Side-chain substitutions in a minibinder for a GntR family regulator

Our target is a GntR family transcriptional regulator from the Rhizobium/Agrobacterium group. The site we are looking at combines helices and loops from well-separated parts of its chain.

Here is the target sequence: MTQASQSHLAYLALEKLIVTLGVEPGAIVNERQLIELTGHGRTPVREAIQRLAWENLIRVRPRVGLQITHINPMDRNNILQARRQLEPMAVALAAQNICEPLRRALEDCSGKMVQSSDNDDILTFYEADKHLDEIVAEACPNSFIASSLWPLQTHFRRIWFSSADTAALKTAVQMHLDIINALLDGNSERAEQADTKLLSHHATT

And here is the 80-residue minibinder we start from: GETMLDRVQRILEEAIRASLGRITPKYVRDLLQLVRSVLKQARKNPDEEAQRAVARELVAELRPLPTDDQLRELERILDG

Folding the sequences together gives this model.
């Protein structure tokens, strides 16, 4: 338990640094730098690096080091193409399974979304945005849809973070609140439509 | 005077700014905004114990950035 838990905490810390651009896409780093940046031990960090490499957020380059992967110019559109086919259905299915623990999680998520917009606090939005994806993944009864979406959502979050400004944050919050409110109401059709609207917005920005 | 949360904020902001170069300028700006946002919200609750709990969580979240001396000072402020 302790090393597995430490490995997961190290993974979460590194994933956050990469997704929120705490380290630059394309940067070459070494294990020691990642240990220092996260405050976790060597073994948990090594295990986290393996997981991040599996997810294509780090590339292990022999004799060079660890490379934070680049953001490819076509990634945005390619990811959105896949998300459009799966995500509205995932959200619609999730809307039928929002139970009391997930209801409280959604309400907390909604509050953090509002707080982030009110205070121009993009890192609180990162946490709330990721948490919403976790809630939908848990509530969605089709685990193949949920697991297929997760890497797409992670990579798109990094792309969004690379260019988002205050206006983008306010718009993103409002559109995510529409999804959250539909989920809280158990309204599959409204949730699907709200998510489709979010994805269409991402395609034009 | 300077409140307990004012002292916590000053130390955390110093730690974040000192991390420039190890982390990107964008992440420094975003972390400073996070600290300001979280502590602004905490100040709305007059319950000092609730304020301390929020501040402790924030310190834990930022833990690799403060120095050992800064962490000891933060613990002293939040314990007393």
């Amino acid at each position: 338990m302790t090393q597995a838990s430490q490995s997961h905490l190290a993974y979460l810390a590194l994933e956050k640094l990469i997704v929120t651009l705490g380290v630059e896409p394309g940067a070459i780093v070494n294990e020691r730098q990642l240990i220092e940046l996260t405050g976790h031990g060597r073994t948990p960090v090594r295990e986290a690096i393996q997981r991040l490499a599996w997810e294509n957020l780090i590339r292990v380059r022999p004799r060079v080091g660890l490379q934070i992967t680049h953001i490819n110019p076509m990634d945005r559109n390619n990811i959105l193409q896949a998300r459009r086919q799966l995500e509205p259905m995932a959200v619609a299915l999730a809307a039928q399974n929002i139970c009391e623990p997930l209801r409280r999680a959604l309400e907390d998520c909604s509050g953090k979304m509002v707080q982030s917009s009110d205070n121009d606090d993009i890192l609180t939005f990162y946490e709330a945005d990721k948490h919403l994806d976790e809630i939908v993944a848990e509530a969605c009864p089709n685990s193949f849809i949920a697991s297929s979406l997760w890497p797409l959502q992670t990579h798109f979050r990094r792309i969004w973070f690379s260019s988002a400004d205050t206006a983008a944050l306010k718009t993103a919050v409002q559109m995510h609140l529409d999804i959250i409110n539909a989920l809280l109401d158990g309204n599959s059709e409204r949730a699907e439509q709200a998510d489709t609207k979010l994805l269409s917005h991402h395609a034009t920005t | 005077g300077e409140t307990m949360l004012d002292r916590v904020q000053r130390i955390l902001e110093e730690a974040i700014r000192a991390s420039l170069g190890r982390i990107t300028p964008k992440y420094v700006r975003d972390l400073l905004q996070l600290v300001r946002s979280v502590l602004k919200q905490a100040r709305k609750n007059p319950d000092e114990e609730a304020q301390r709990a929020v501040a402790r969580e924030l310190v834990a979240e930022l833990r690799p950035l403060p120095t050992d001396d800064q962490l000891r000072e933060l613990e002293r402020i939040l314990d007393g």

A binder loop meets the target around Leu21 to Glu24, while the binder's second helix runs past the target's Leu123 toward Asn119. All the structures and outcomes here are computed predictions, and real binding may differ.

We begin with D30A, which is predicted to bind far more weakly than the start. Asp30, in the binder's second helix, rests against the target's Ile122 and Leu123. With alanine, the binder cannot be placed reliably, so the cause is hard to see.

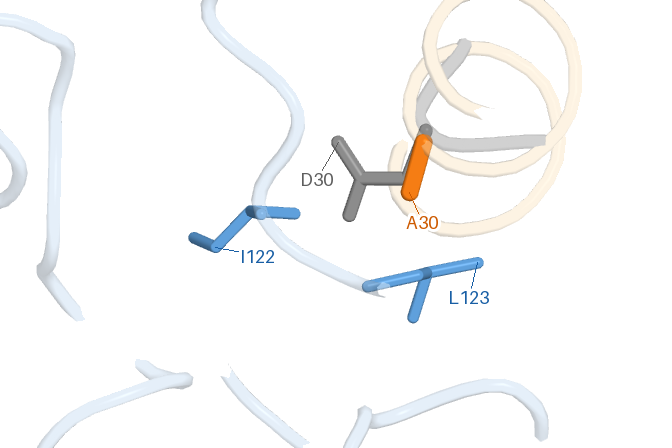
D30A is shown with the old side chain in gray, the new one in orange, and target residues Ile122 and Leu123 in blue. Dashes in these pictures mark polar contacts in a single prediction; some don't hold up in repeat predictions, and the text doesn't count them.

Back on the starting design, Y27L gives weaker predicted binding. The binder's Tyr27 touches the target's Leu17, Thr20, Gly22 and Leu123, spanning both parts of the site. With leucine the binder sits differently, and this residue meets the target's Pro73 and Met74. The ring may help set the binder's orientation.

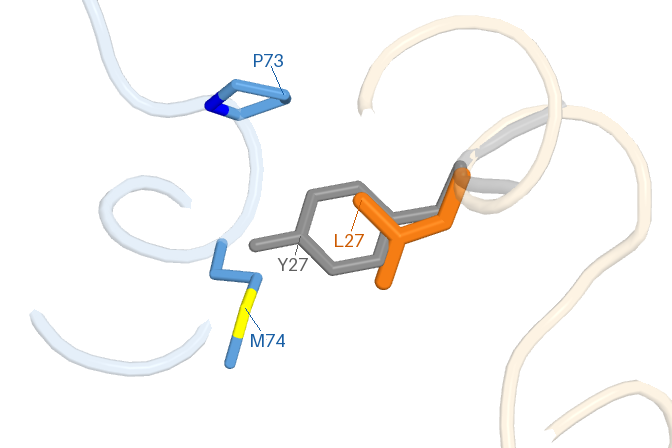
Y27L appears beside target Pro73 and Met74, with the old binder laid onto the new pose.

With T24Y, predicted binding is much weaker. In the binder's loop, Thr24 hydrogen-bonds to the backbone of target Leu21, pairs backbone to backbone with Gly22, and lies against Val23 and Glu24. Tyrosine yields no dependable complex, perhaps because its bulk prevents that close approach.

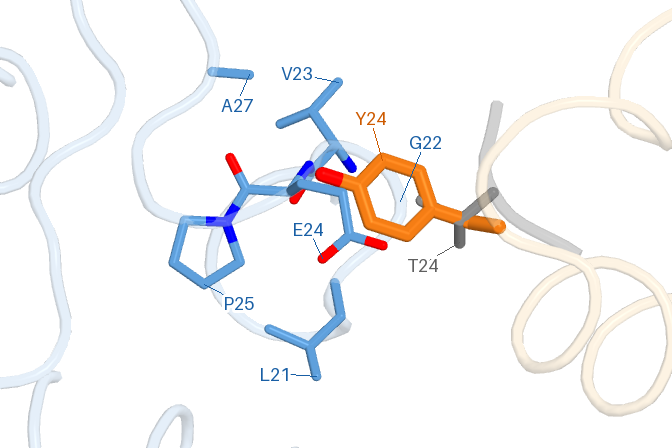
T24Y is overlaid on the earlier pose near target Leu21 through Pro25.

L31Y is also predicted to bind far more weakly. The binder's Leu31 makes a hydrophobic contact with target Leu123, and tyrosine leaves the docking uncertain. A larger ring with a polar tip may not fit here.

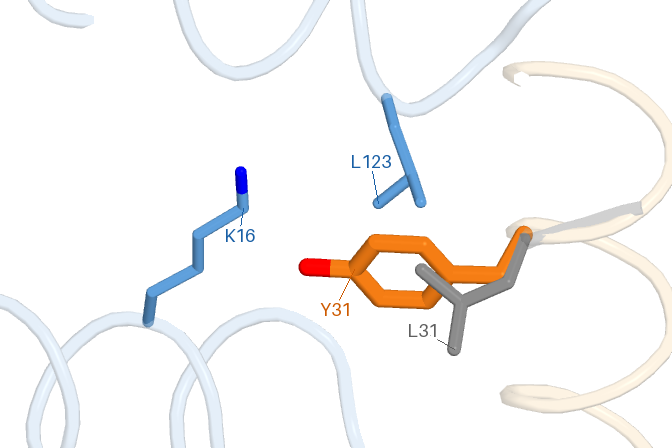
L31Y is drawn with target Lys16 and Leu123.

S37V weakens predicted binding sharply. The binder's Ser37 nestles against the target's Asn119 and Asp121 and hydrogen-bonds to both. Valine, branched and lacking a hydroxyl, gives no convincing arrangement, which suggests that this spot needs something small and polar.

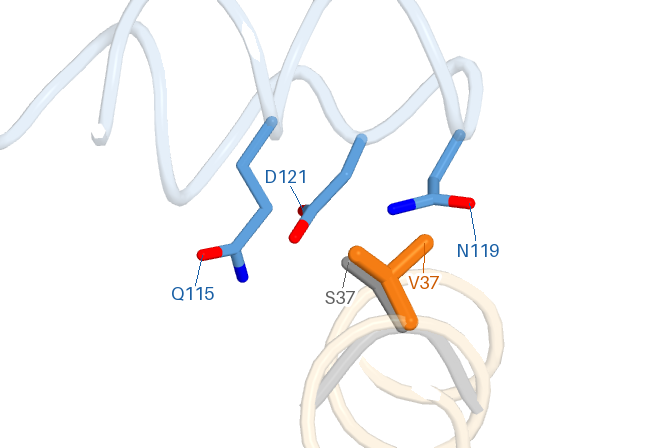
S37V is overlaid on the earlier pose beside target Gln115, Asn119 and Asp121.

V38Q is predicted to bind more tightly. Valine at this position on the second helix has no consistent target contact, whereas glutamine hydrogen-bonds to the target's Thr124. Its longer reach and amide tip probably explain the gain, and this design becomes the current lead.

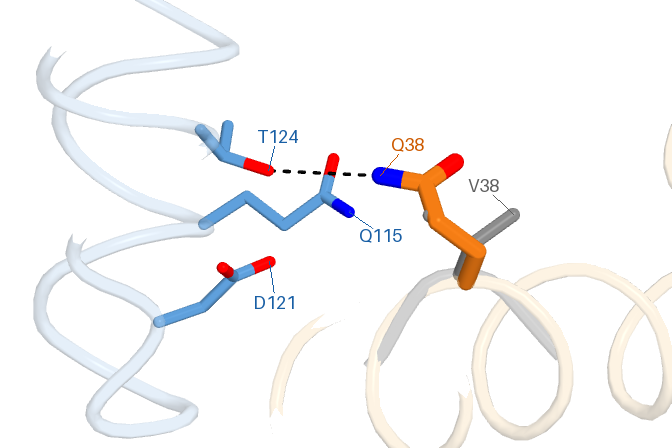
V38Q is shown with target Gln115, Asp121 and Thr124.

Adding Q33H to that lead makes predicted binding weaker. The binder's Gln33 hydrogen-bonds to the backbone of target Asn119. Histidine keeps that bond, adds one to the backbone of Asp120, and touches Asp120 and Asp121. But the binder's Ser37 loses its bond to Asn119 and its packing against Asp121, so the local gain may cost more nearby.

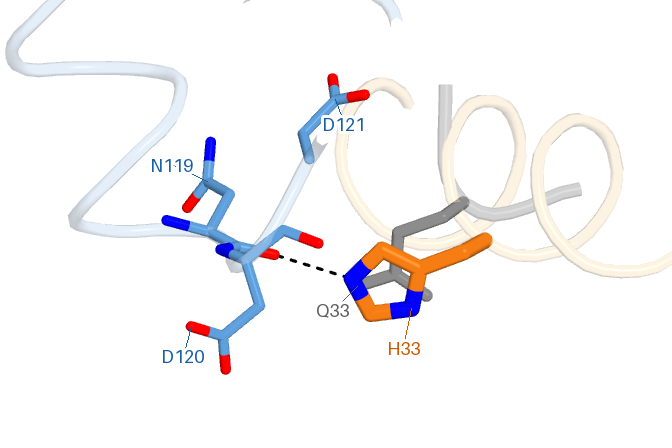
Q33H appears with target Asn119, Asp120 and Asp121.

D30A, now made on the current lead, is predicted to bind about as tightly as that lead. Alanine keeps the contact with target Leu123 and gives up Ile122. We keep aspartate, but notice that this same substitution was very costly earlier. The binder's Gln38 is the only difference, and its hydrogen bond may make the interface more tolerant.

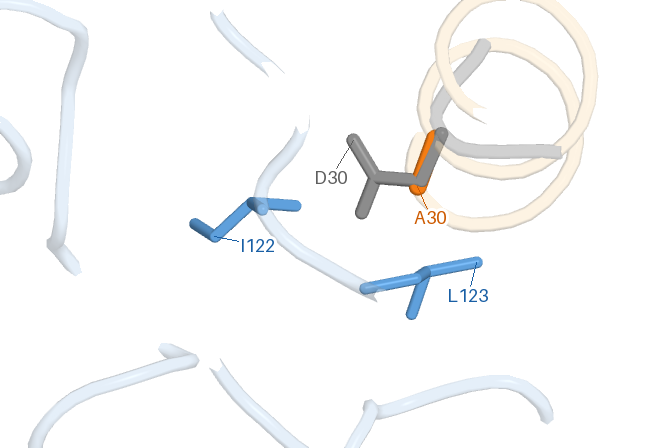
D30A is drawn beside target Ile122 and Leu123.

For Y27R, the prediction is much weaker binding. No reliable placement emerges to replace tyrosine's contacts with the target's Leu17, Thr20, Gly22 and Leu123. A flexible, charged side chain probably suits this largely nonpolar patch poorly.

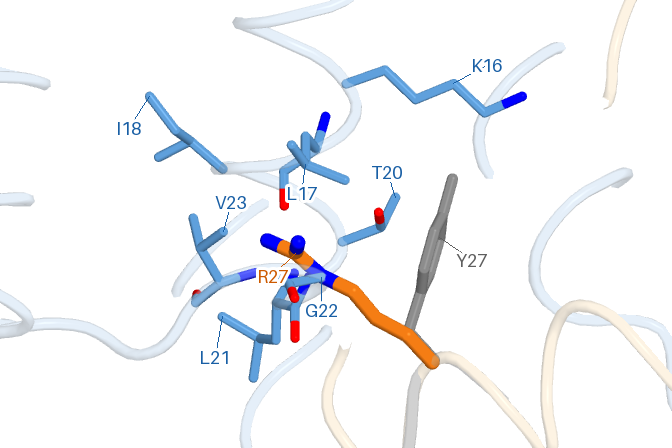
Y27R is overlaid on the earlier pose near target Leu17, Thr20, Gly22 and their neighbors.

S37L is expected to bind far more weakly. Leucine still touches target Asn119, but serine's hydrogen bonds to Asn119 and Asp121 are gone, and the binder's Leu34 loses contact with target Leu123. As with valine, a larger hydrocarbon seems a poor replacement for the hydroxyl.

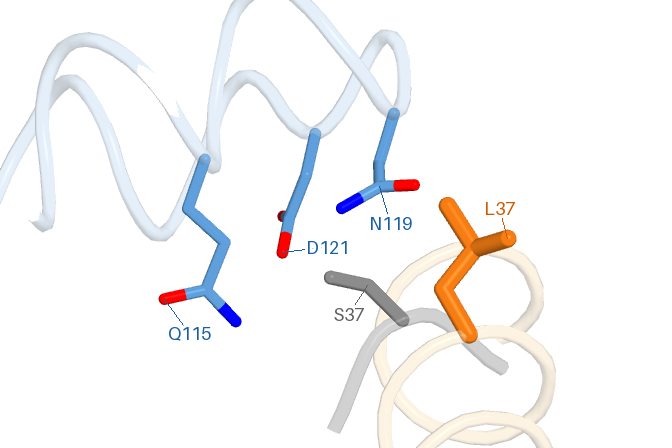
S37L is shown with target Gln115, Asn119 and Asp121.

With Q41E, predicted binding becomes tighter. Glutamine, farther along the second helix, makes no lasting target contact, while glutamate lies against the target's Gln115 and hydrogen-bonds to Asn119. A carboxylate is a good hydrogen-bond acceptor, which may be why it helps. The current lead now carries V38Q/Q41E.

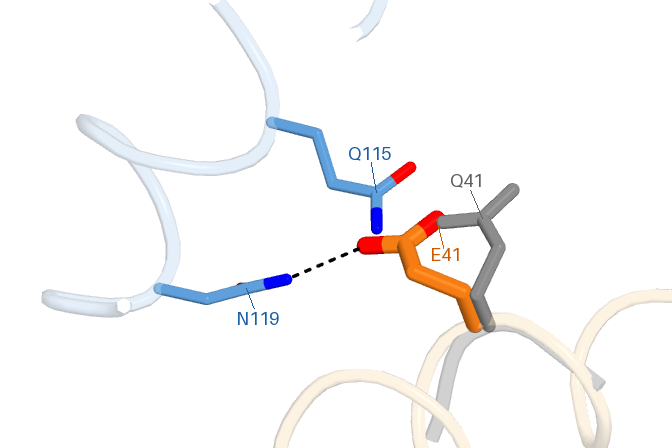
Q41E appears beside target Gln115 and Asn119.

I23V leaves predicted binding essentially unchanged. Either side chain in this binder loop only grazes the target's Gly22 and Leu37, so trimming a carbon probably removes little. Isoleucine stays.

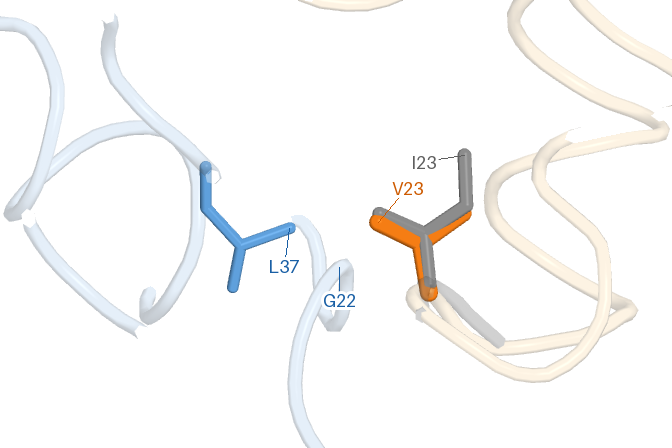
I23V is drawn with target Gly22 and Leu37.

Q33K is predicted to bind about as tightly as the current lead. Lysine trades glutamine's bond to the backbone of target Asn119 for packing and a salt bridge with Asp120. The exchange appears roughly even, and we keep glutamine.

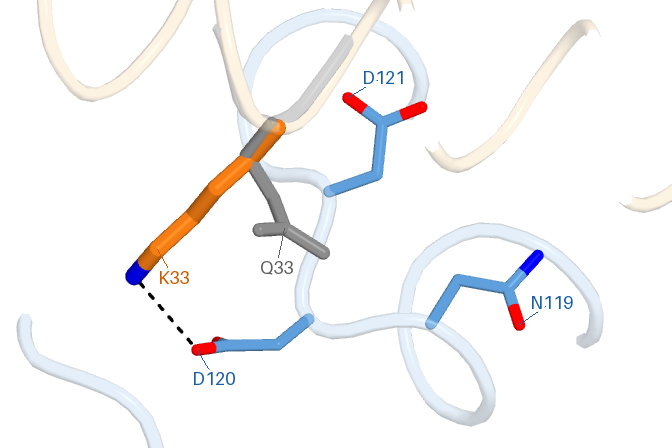
Q33K is shown near target Asn119, Asp120 and Asp121.

D30L is modelled as binding more weakly. Like aspartate, leucine touches the target's Ile122 and Leu123. However, the binder's Lys26 leaves target Leu21 for a hydrogen bond to the backbone of Ser162, and the binder's Gln33 loses its bond to target Asn119. Those shifts may account for the loss.

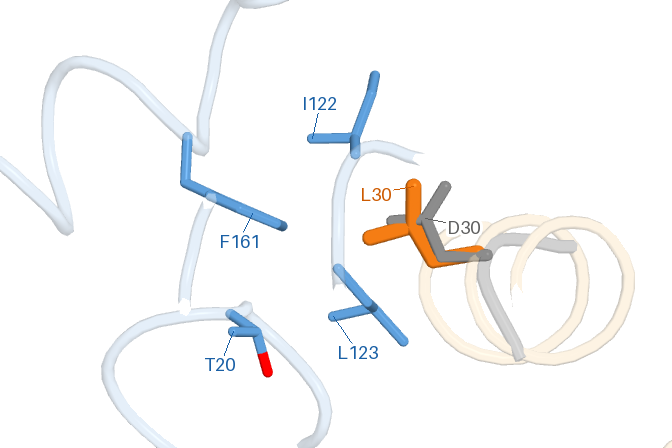
D30L appears with target Thr20, Ile122, Leu123 and Phe161.

Y27T makes predicted binding far weaker, and the binder finds no well-defined position. Threonine offers a hydroxyl, but is presumably too short to span the target's Leu17 and Leu123 as tyrosine does. Together with leucine and arginine, it points to the importance of tyrosine's size and shape.

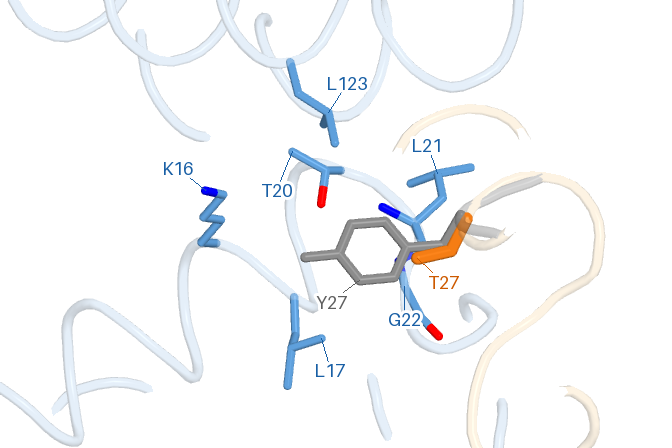
Y27T is overlaid on the earlier pose near target Leu17, Thr20, Gly22 and Leu123.

T24Q is likewise predicted to bind much more weakly. The complex is too uncertain to tell us what becomes of threonine's bonds to target Leu21 and Gly22. Glutamine and tyrosine can both form hydrogen bonds, so threonine's compact shape may be what they lack.

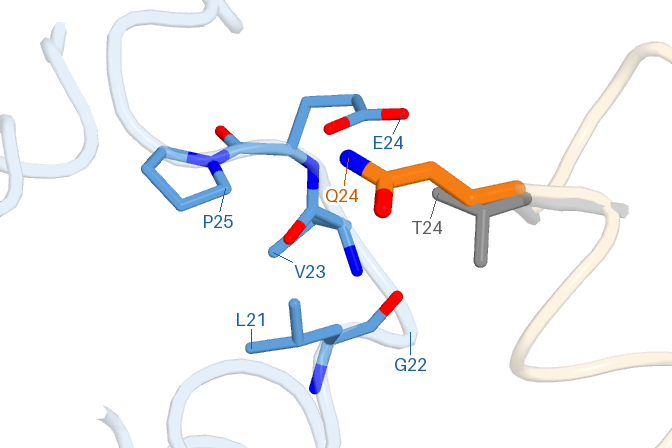
T24Q is overlaid on the earlier pose beside target Leu21 through Pro25.

L34H is predicted to bind more tightly. In the current lead, Leu34 leans on the target's Leu123. Histidine preserves that contact, rests against target Asp121, and hydrogen-bonds to both Asp121 and Thr124. Its polar ring seems well suited to the border between hydrophobic and polar surface, and we keep it.

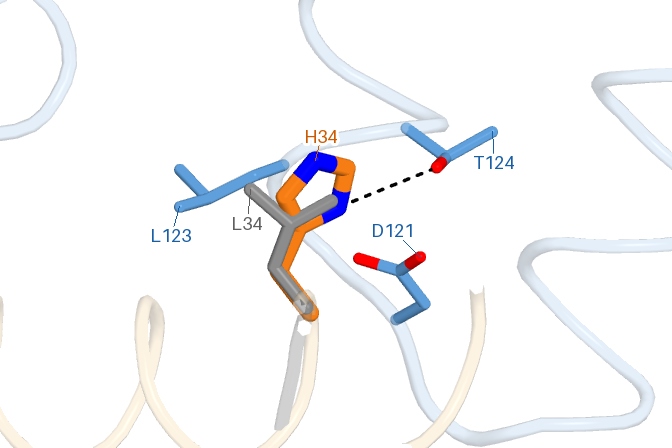
L34H is shown with target Asp121, Leu123 and Thr124.

The best design overall is therefore L34H/V38Q/Q41E. Its interface is modelled with confidence, and it is predicted to bind far more tightly than the start.

Here is its sequence: GETMLDRVQRILEEAIRASLGRITPKYVRDLLQHVRSQLKEARKNPDEEAQRAVARELVAELRPLPTDDQLRELERILDG

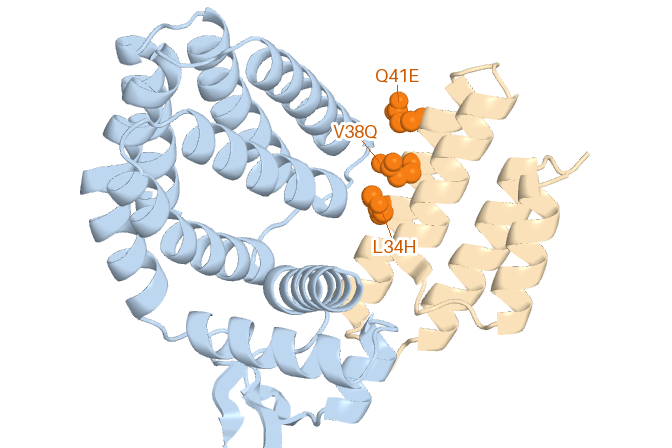
The whole final complex shows the target in pale blue and the binder in pale orange, with side chains that differ from the start as orange spheres.

So what does this target want? At one end, the predictions favor a compact Thr24 on the binder against the target's loop backbone, an aromatic Tyr27 spanning the site, and an aliphatic Leu31 on target Leu123. Farther along the binder's second helix they favor polar side chains: a His34 ring that both packs and hydrogen-bonds, a small Ser37 hydroxyl, and the longer Gln38 and Glu41. Together these engage the target's Asn119, Asp121 and Thr124.

There is some freedom on the binder, since position 23 accepts valine and position 33 accepts lysine, while aspartate remains the safest choice at 30. The predictions argue against bulk at 24, replacing the tyrosine at 27, leucine at 30, tyrosine at 31, histidine at 33 and hydrophobic side chains at 37. They favor new hydrogen bonds that leave the neighboring ones intact.